The target is the KH domain of polyribonucleotide nucleotidyltransferase from Christiangramia forsetii.

Target sequence: PKMITRRIPNEFIGALIGPGGKVIQELQKETGTTIVINEDPVTEEGIIEILGTEQEGIDKVIAKI

Starting binder sequence: SPADDEREFEEAARGMAALRREAERKAAGIRRRIEATGDPRERQRLLDQANRLVDDFDRRARRHGRKVRSGRLRRKLLRRMLIAGYSLYQAVVS

Co-folded model of the target and the binder:
């Protein structure tokens, strides 16, 4: 298993999650990854942790954010 | 005023935190039933229940957010709400 962490501007968090979480759920399914989202309490940036067993799936998530 | 804005934000955040705790308890309960059942029809009903839980959480959290007149502070609460709602769903299905 591999984990990659990325920071994104907080204004993009809503689009990544999507209505009812549908966007991010489909992304996880398509890429075989688990995505955890948090917000930095100081900078308010989105903190995205991407967990997967295949590097290709993780790379696909990174490309989409 | 900035003091009024901060008070409104803190009140909404407290209400949202209470909603989150209740929703988390309900999600954990649904998760346990999913783990215990071998019946695919029961599993699907529980997943539907989880979706309704998240929808209800989103609706109630937005109600608290509407009390905050500052656009900046309201958007901050909306981000927290979206992240929390996604976390609730993941707690059921993961």
């Amino acid at each position: 298993p591999k984990m990659i962490t990325r920071r994104i501007p907080n204004e993009f968090i809503g689009a990544l999650i999507g209505p009812g979480g549908k966007v991010i759920q489909e992304l996880q399914k398509e890429t075989g990854t688990t995505i955890v989202i948090n917000e930095d309490p100081v900078t308010e940036e989105g903190i995205i942790e991407i967990l997967g067993t295949e590097q290709e799936g993780i790379d696909k998530v990174i490309a989409k954010i | 005023s900035p003091a009024d804005d901060e008070r409104e934000f803190e009140e909404a955040a407290r209400g949202m935190a209470a909603l989150r705790r209740e929703a988390e308890r309900k999600a954990a309960g649904i998760r346990r039933r999913i783990e215990a059942t071998g019946d695919p029809r029961e599993r699907q009903r529980l997943l539907d229940q989880a979706n309704r839980l998240v929808d209800d959480f989103d609706r109630r959290a937005r109600r608290h957010g509407r009390k905050v007149r500052s656009g900046r502070l309201r958007r901050k609460l909306l981000r927290r709400m979206l992240i929390a709602g996604y976390s609730l769903y993941q707690a059921v299905v993961s």

All structures and binding effects described here are computed predictions, and none has been measured.

The first mutant carries L82F and Y89E, both in helix 3 of the binder, and is predicted to bind far worse than the starting design, which is the initial baseline. Originally, Leu82 only grazes the target's Gly14 and Ile17, while Tyr89 rests against its Gln25. The mutant cannot be placed on the target with confidence, so the damage could come from the larger ring at 82, the swap of a ring for a charge at 89, or both.

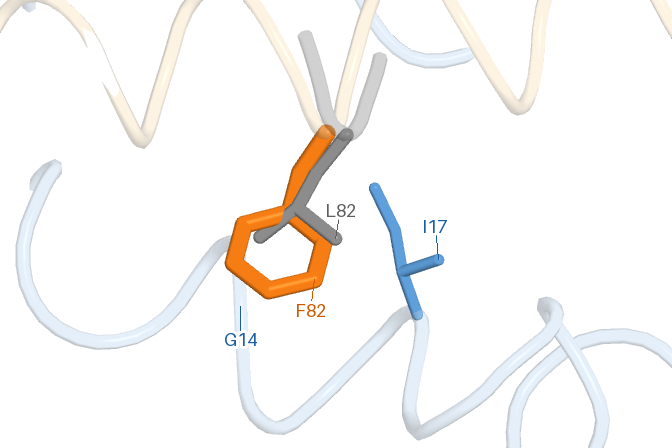
The L82F change near target Gly14 and Ile17, with the old side chain in gray, the new one in orange and target residues in blue. Here and below, any dashes link polar atoms that lie close in one sampled model; some don't hold up in repeat predictions, and the text doesn't count them.

With K76Y and R79L, also in helix 3, predicted affinity falls sharply. In the baseline, Lys76 forms a salt bridge with target Glu44, and Arg79 pairs with the target's Glu39 and Glu44 while lying against its Asn10 and Ile13. No reliable complex emerges for the mutant, plausibly because neither new side chain offers a positive charge to this acidic patch.

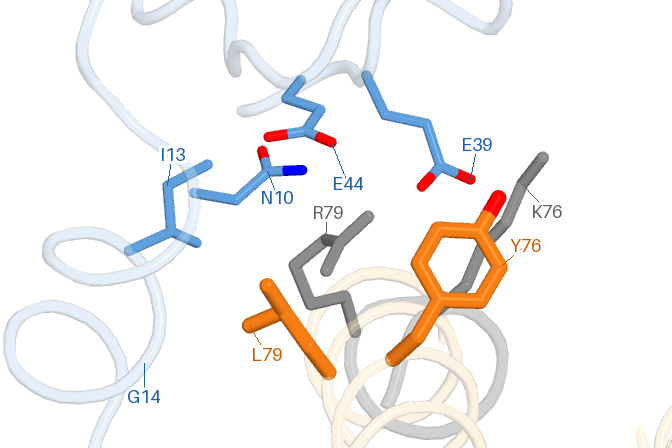
R79L and K76Y, shown with target Asn10, Ile13, Glu39 and Glu44.

R79Y alone is expected to give a much weaker binder. Tyrosine cannot make the arginine's salt bridges, and its rigid ring may fit poorly where a flexible chain lay against target Asn10 and Ile13. The modelled binding mode is too uncertain to separate charge from shape.

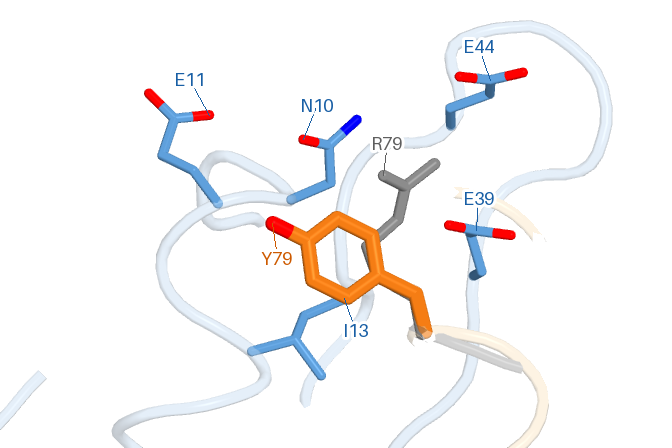
R79Y laid onto the baseline's pose, near target Asn10, Ile13, Glu39 and Glu44.

Another change at that position, R79N, leaves predicted affinity about the same. The salt bridges from 79 disappear, as does a hydrogen bond between binder Gln90 and target Gln28. However, Asn79 stays against target Ile13 and hydrogen bonds to the backbone of target Asn10, which may compensate. The starting design remains the baseline.

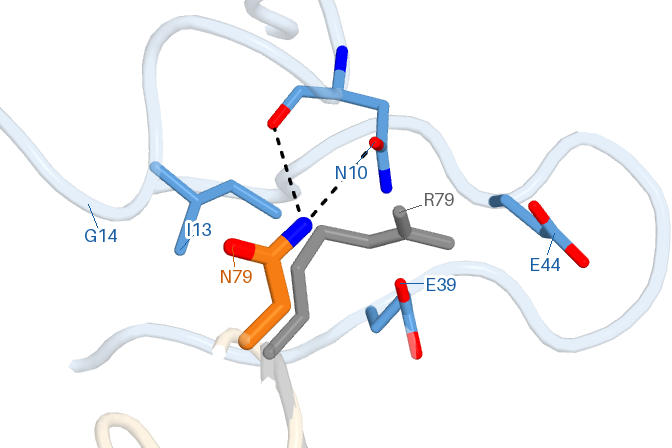
R79N beside target Asn10, Ile13, Glu39 and Glu44.

The next mutant, D58E in helix 2, is predicted to bind far better. Asp58 has no lasting contact with the target, whereas Glu58 hydrogen bonds to the backbone of Gly20 in the target's glycine-rich loop. The charge is unchanged, so the extra methylene probably supplies the reach to a loop whose lack of side chains leaves its backbone accessible. Binder Val54 also settles against Gly20, although binder Ile83 loses touch with target Ile37. D58E joins the baseline.

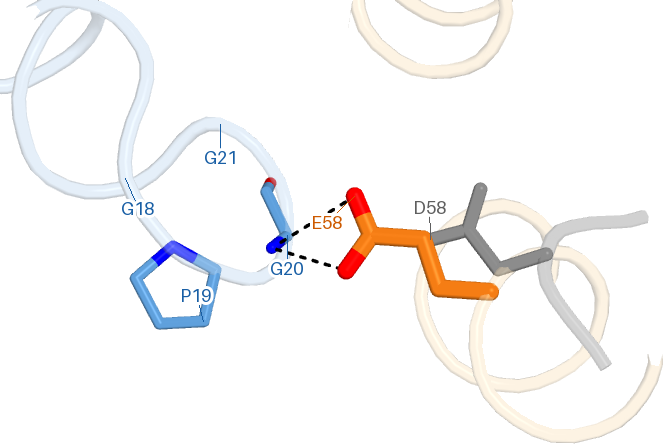
D58E and the target loop of Gly18, Pro19, Gly20 and Gly21.

Combining I34V in helix 1 with Y86W in helix 3 raises predicted affinity. Tyr86 lies against target Ile24 and hydrogen bonds to the target's Gln28 and Ile35 backbone. Trp86 keeps the backbone bond and spreads its larger ring across target Ile17, Ile24, Gln25, Gln28 and Ile37. Fuller coverage of this largely hydrophobic surface is the likely cause, since binder position 34 has no steady target contact either way, but the changes are not tested apart. Both are carried forward.

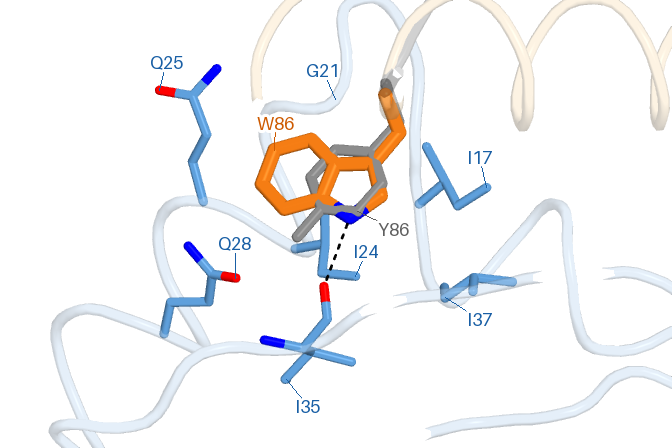
Y86W among target Ile17, Ile24, Gln25, Gln28, Ile35 and Ile37.

For E58Y with Q90Y, the predicted effect is strongly negative. Both original residues hydrogen bond to target backbone in this baseline, Glu58 at Gly20 and Gln90, from helix 3, at Ile35. Bulky rings may be unable to reproduce those bonds, but the mutant has no dependable bound structure and neither change can be singled out.

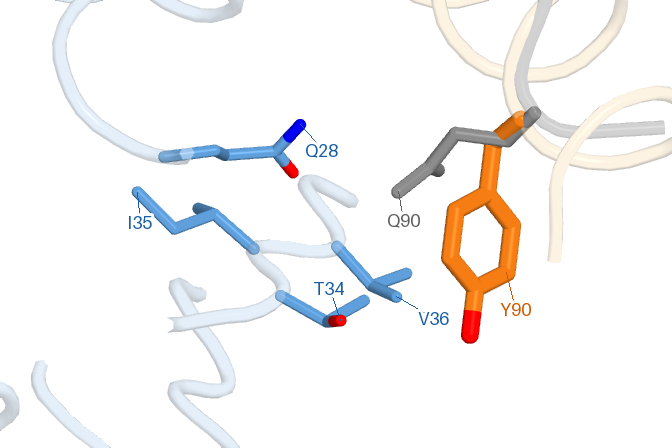
Q90Y with target Gln28, Thr34, Ile35 and Val36.

A mutant with N51T in helix 2 and L82H in helix 3 has much lower predicted affinity. Asn51 hydrogen bonds to target Gln25, a contact the shorter threonine does not keep. Leu82 now sits against target Gly14 and Ile17, while His82 retains only Gly14. A polar ring is probably a poor partner for the isoleucine, though either loss could matter.

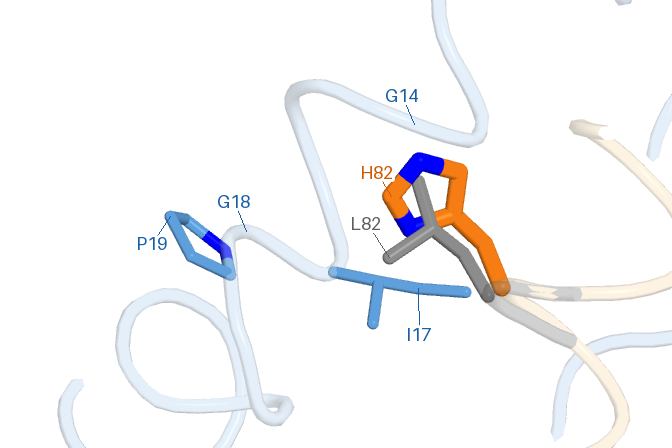
L82H next to target Gly14, Ile17, Gly18 and Pro19.

W86L and Y89R together are predicted to make the design bind worse. Of the tryptophan's target partners, Leu86 keeps only Ile24 and Ile37, and its side chain cannot hydrogen bond to Ile35. Arg89 leaves target Gln25 to lie against target Gly20 and bond to its backbone. Meanwhile binder Asn51, Val54 and Glu58 lose their contacts, which suggests that the arginine competes with helix 2 for the loop. New contacts from binder Ile83 to target Asn38 and from binder Gln90 to target Gln28 do not appear to make up the difference.

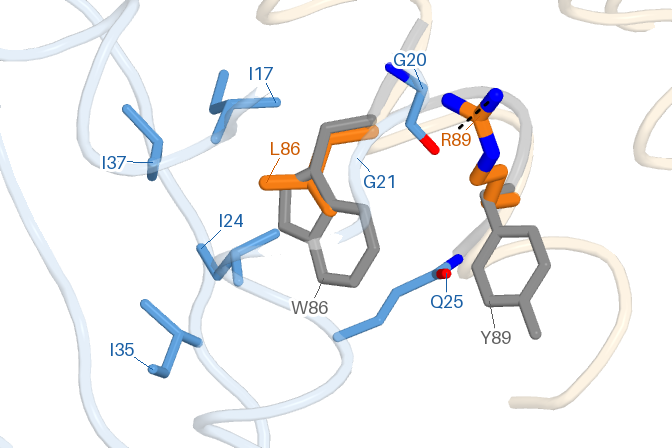
W86L and Y89R, shown with target Gly20, Ile24, Gln25, Ile35 and Ile37.

R79N is tried again on the current baseline, and predicted affinity falls steeply. Asn79 hydrogen bonds to the side chain and backbone of target Asn10 and touches target Ile13, but gives up the salt bridges to target Glu39 and Glu44. A similar trade is neutral in the starting design, and the contacts do not explain the difference. Tolerance in one background evidently need not carry over to another.

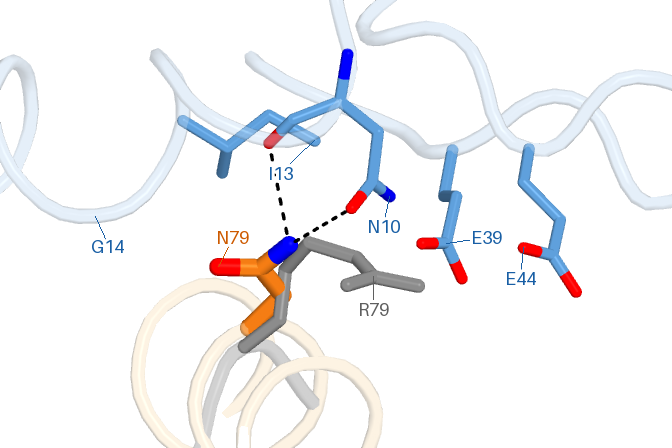
R79N in the later background, with target Asn10, Ile13, Glu39 and Glu44.

The mutant carrying M16R in helix 1 and S87H in helix 3 is expected to be a stronger binder. Ser87 makes no steady contact, but His87 reaches a target strand and hydrogen bonds to its Ile37 backbone and to its Asn38. Binder Arg80 also gains a salt bridge to target Glu39, and binder Tyr89 a hydrogen bond to target Gln25. The longer, polar histidine is the likelier contributor, although an indirect effect from position 16, which has no persistent target contact, cannot be excluded. Both changes enter the baseline.

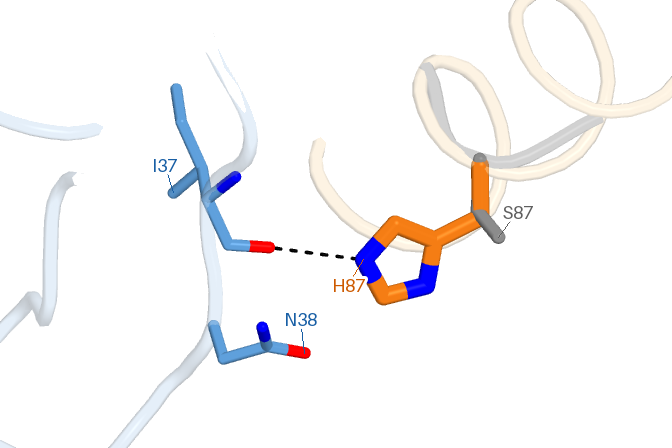
S87H alongside target Ile37 and Asn38.

With V54L in helix 2 and R80Y in helix 3, predicted affinity is far lower. Leu54 still meets target Gly20, while Tyr80 loses the salt bridge to target Glu39 and finds no new partner. Elsewhere, binder Arg79 comes away from target Ile13 and binder Leu82 from target Gly14 and Ile17, as binder Ile83 picks up target Ile37 and Asn38. One reading is that extra bulk against the loop shifts how the binder sits.

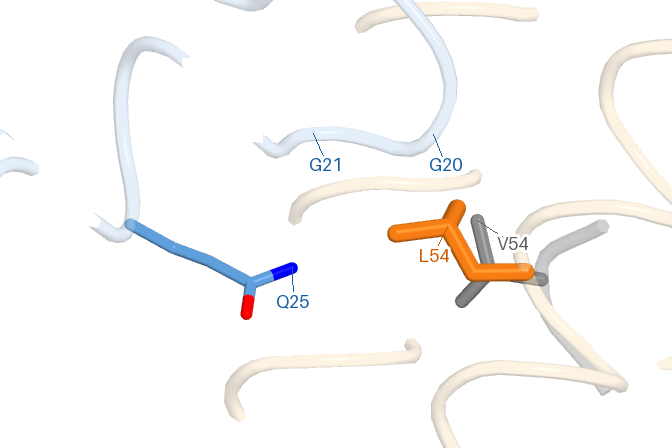
V54L near target Gly20, Gly21 and Gln25.

W86F has an essentially neutral predicted effect. Phe86 contacts target Ile24, Gln28 and Ile37 but lacks the bond to the target's Ile35 backbone. Binder Gln90 switches from that backbone to target Gln28, and binder His87 loses its bond to target Asn38. An aromatic ring at 86 may therefore matter more than the indole's hydrogen bond. The baseline keeps Trp86.

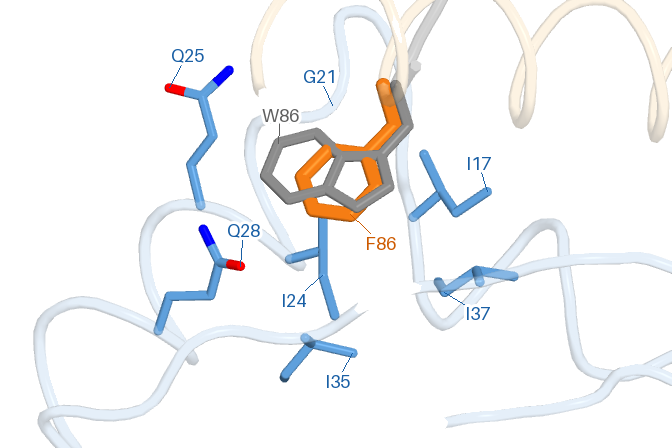
W86F among target Ile17, Ile24, Gln28, Ile35 and Ile37.

The R80A mutant is predicted to bind about as well as the baseline and is not carried forward. Alanine removes the salt bridge to target Glu39, which appears dispensable, perhaps because binder Arg79 also pairs with that glutamate. This points to V54L as the costly half of the earlier pair, though a problem specific to tyrosine at 80 remains possible.

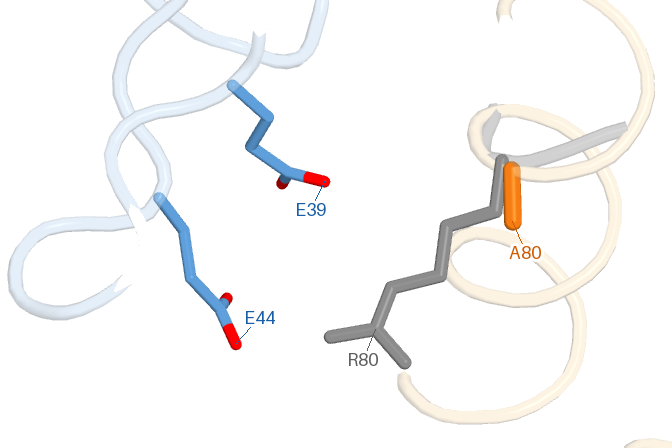
R80A with target Glu39 and Glu44.

Predicted affinity falls with E58Q. Glutamine is about as long as glutamate, yet it does not hold the backbone of target Gly20. Binder Val54 also leaves that glycine, binder Asp55 loses its salt bridge to target Lys22, and binder Arg79 separates from target Ile13. Binder Ile83 and Gln90 gain contacts with target Ile37 and Gln28, respectively. Taken with the aspartate at the start, this suggests that position 58 needs both length and a carboxylate.

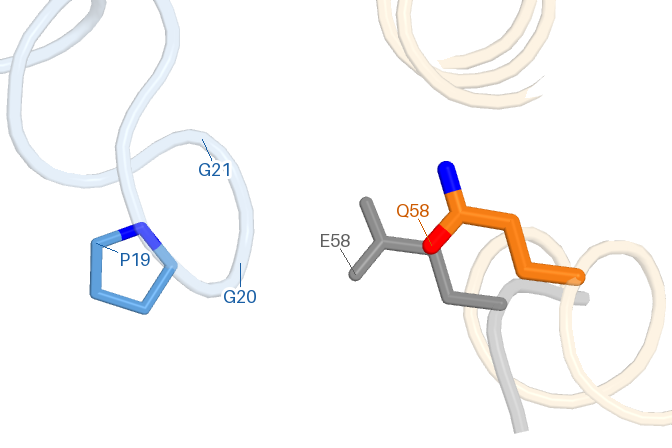
E58Q beside target Pro19, Gly20 and Gly21.

Pairing L47A in helix 2 with R80H makes little difference to predicted affinity. Binder position 47 has no stable target contact before or after. His80 replaces the salt bridge to target Glu39 with a hydrogen bond, and binder Arg79 loses contact with target Ile13. The result agrees with a tolerant position 80, and the baseline stays as it is.

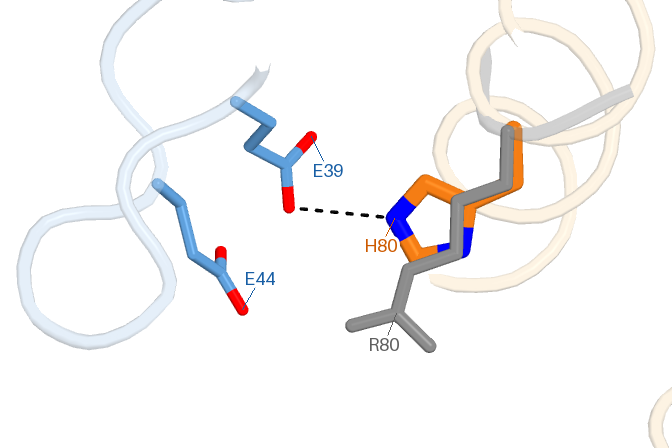
R80H near target Glu39 and Glu44.

N51D is expected to give a binder of similar strength. Asp51 preserves the hydrogen bond to target Gln25 and adds a salt bridge to target Lys22. The added pair may bring little because binder Asp55 already engages that lysine, or because charged groups must shed water to meet. Asn51 is retained.

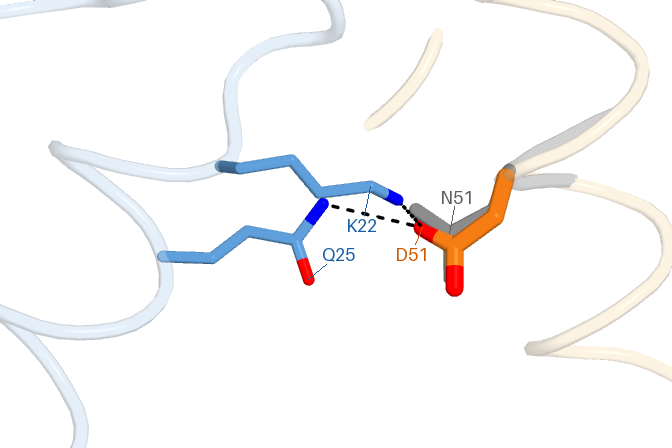
N51D with target Lys22 and Gln25.

For I83G in helix 3, the predicted effect is large and negative. Ile83 rests on target Ile13, whereas Gly83 only brushes target Ile17. Although binder Leu82 gains contact with target Gly18, binder Lys76 and Arg79 lose their salt bridges to target Glu44, and binder Arg80 parts from target Glu39. Glycine removes hydrophobic surface and tends to loosen helices, and either effect could unsettle the nearby charged residues. The change is not kept.

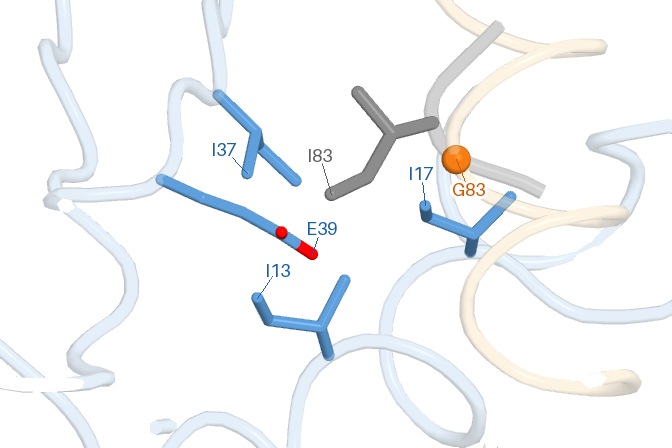
I83G among target Ile13, Ile17, Ile37 and Glu39.

The best design overall carries M16R, I34V, D58E, Y86W and S87H. It is predicted to bind far better than the starting design, and its interface is modelled with confidence.

Final binder sequence: SPADDEREFEEAARGRAALRREAERKAAGIRRRVEATGDPRERQRLLDQANRLVDDFERRARRHGRKVRSGRLRRKLLRRMLIAGWHLYQAVVS

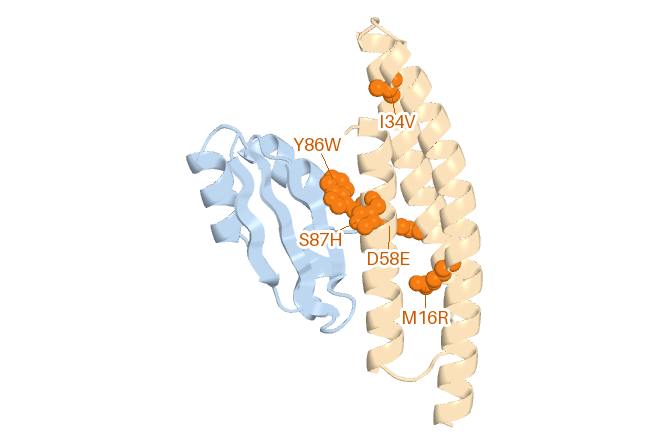
The whole final complex, with the target in pale blue, the binder in pale orange and the side chains that differ from the start as orange spheres.

The predictions favor a binder whose helix 3 covers the target's isoleucine-rich surface while helix 2 holds the glycine-rich loop. On helix 3, that means an aromatic residue at 86, either tryptophan or phenylalanine, with hydrophobic Leu82 and Ile83 against target Ile17 and Ile13. Around this core, binder His87 and Gln90 hydrogen bond to the target's strand backbone, and binder Tyr89 meets target Gln25. Positive side chains suit target Glu39 and Glu44, with the clearest evidence for binder Arg79, assisted by Lys76, while position 80 also accepts alanine or histidine.

On helix 2, the predictions favor glutamate at 58 over aspartate or glutamine for reaching target Gly20. It is accompanied by the compact Val54, by Asp55 opposite target Lys22, and by asparagine or aspartate at 51 for target Gln25. The predictions argue against glycine at 83 and against replacing Arg79. They also caution against rings at 82, leucine at 54 or 86, a charge at 89 and tyrosine at 58 or 90, although each of these appears only alongside another change.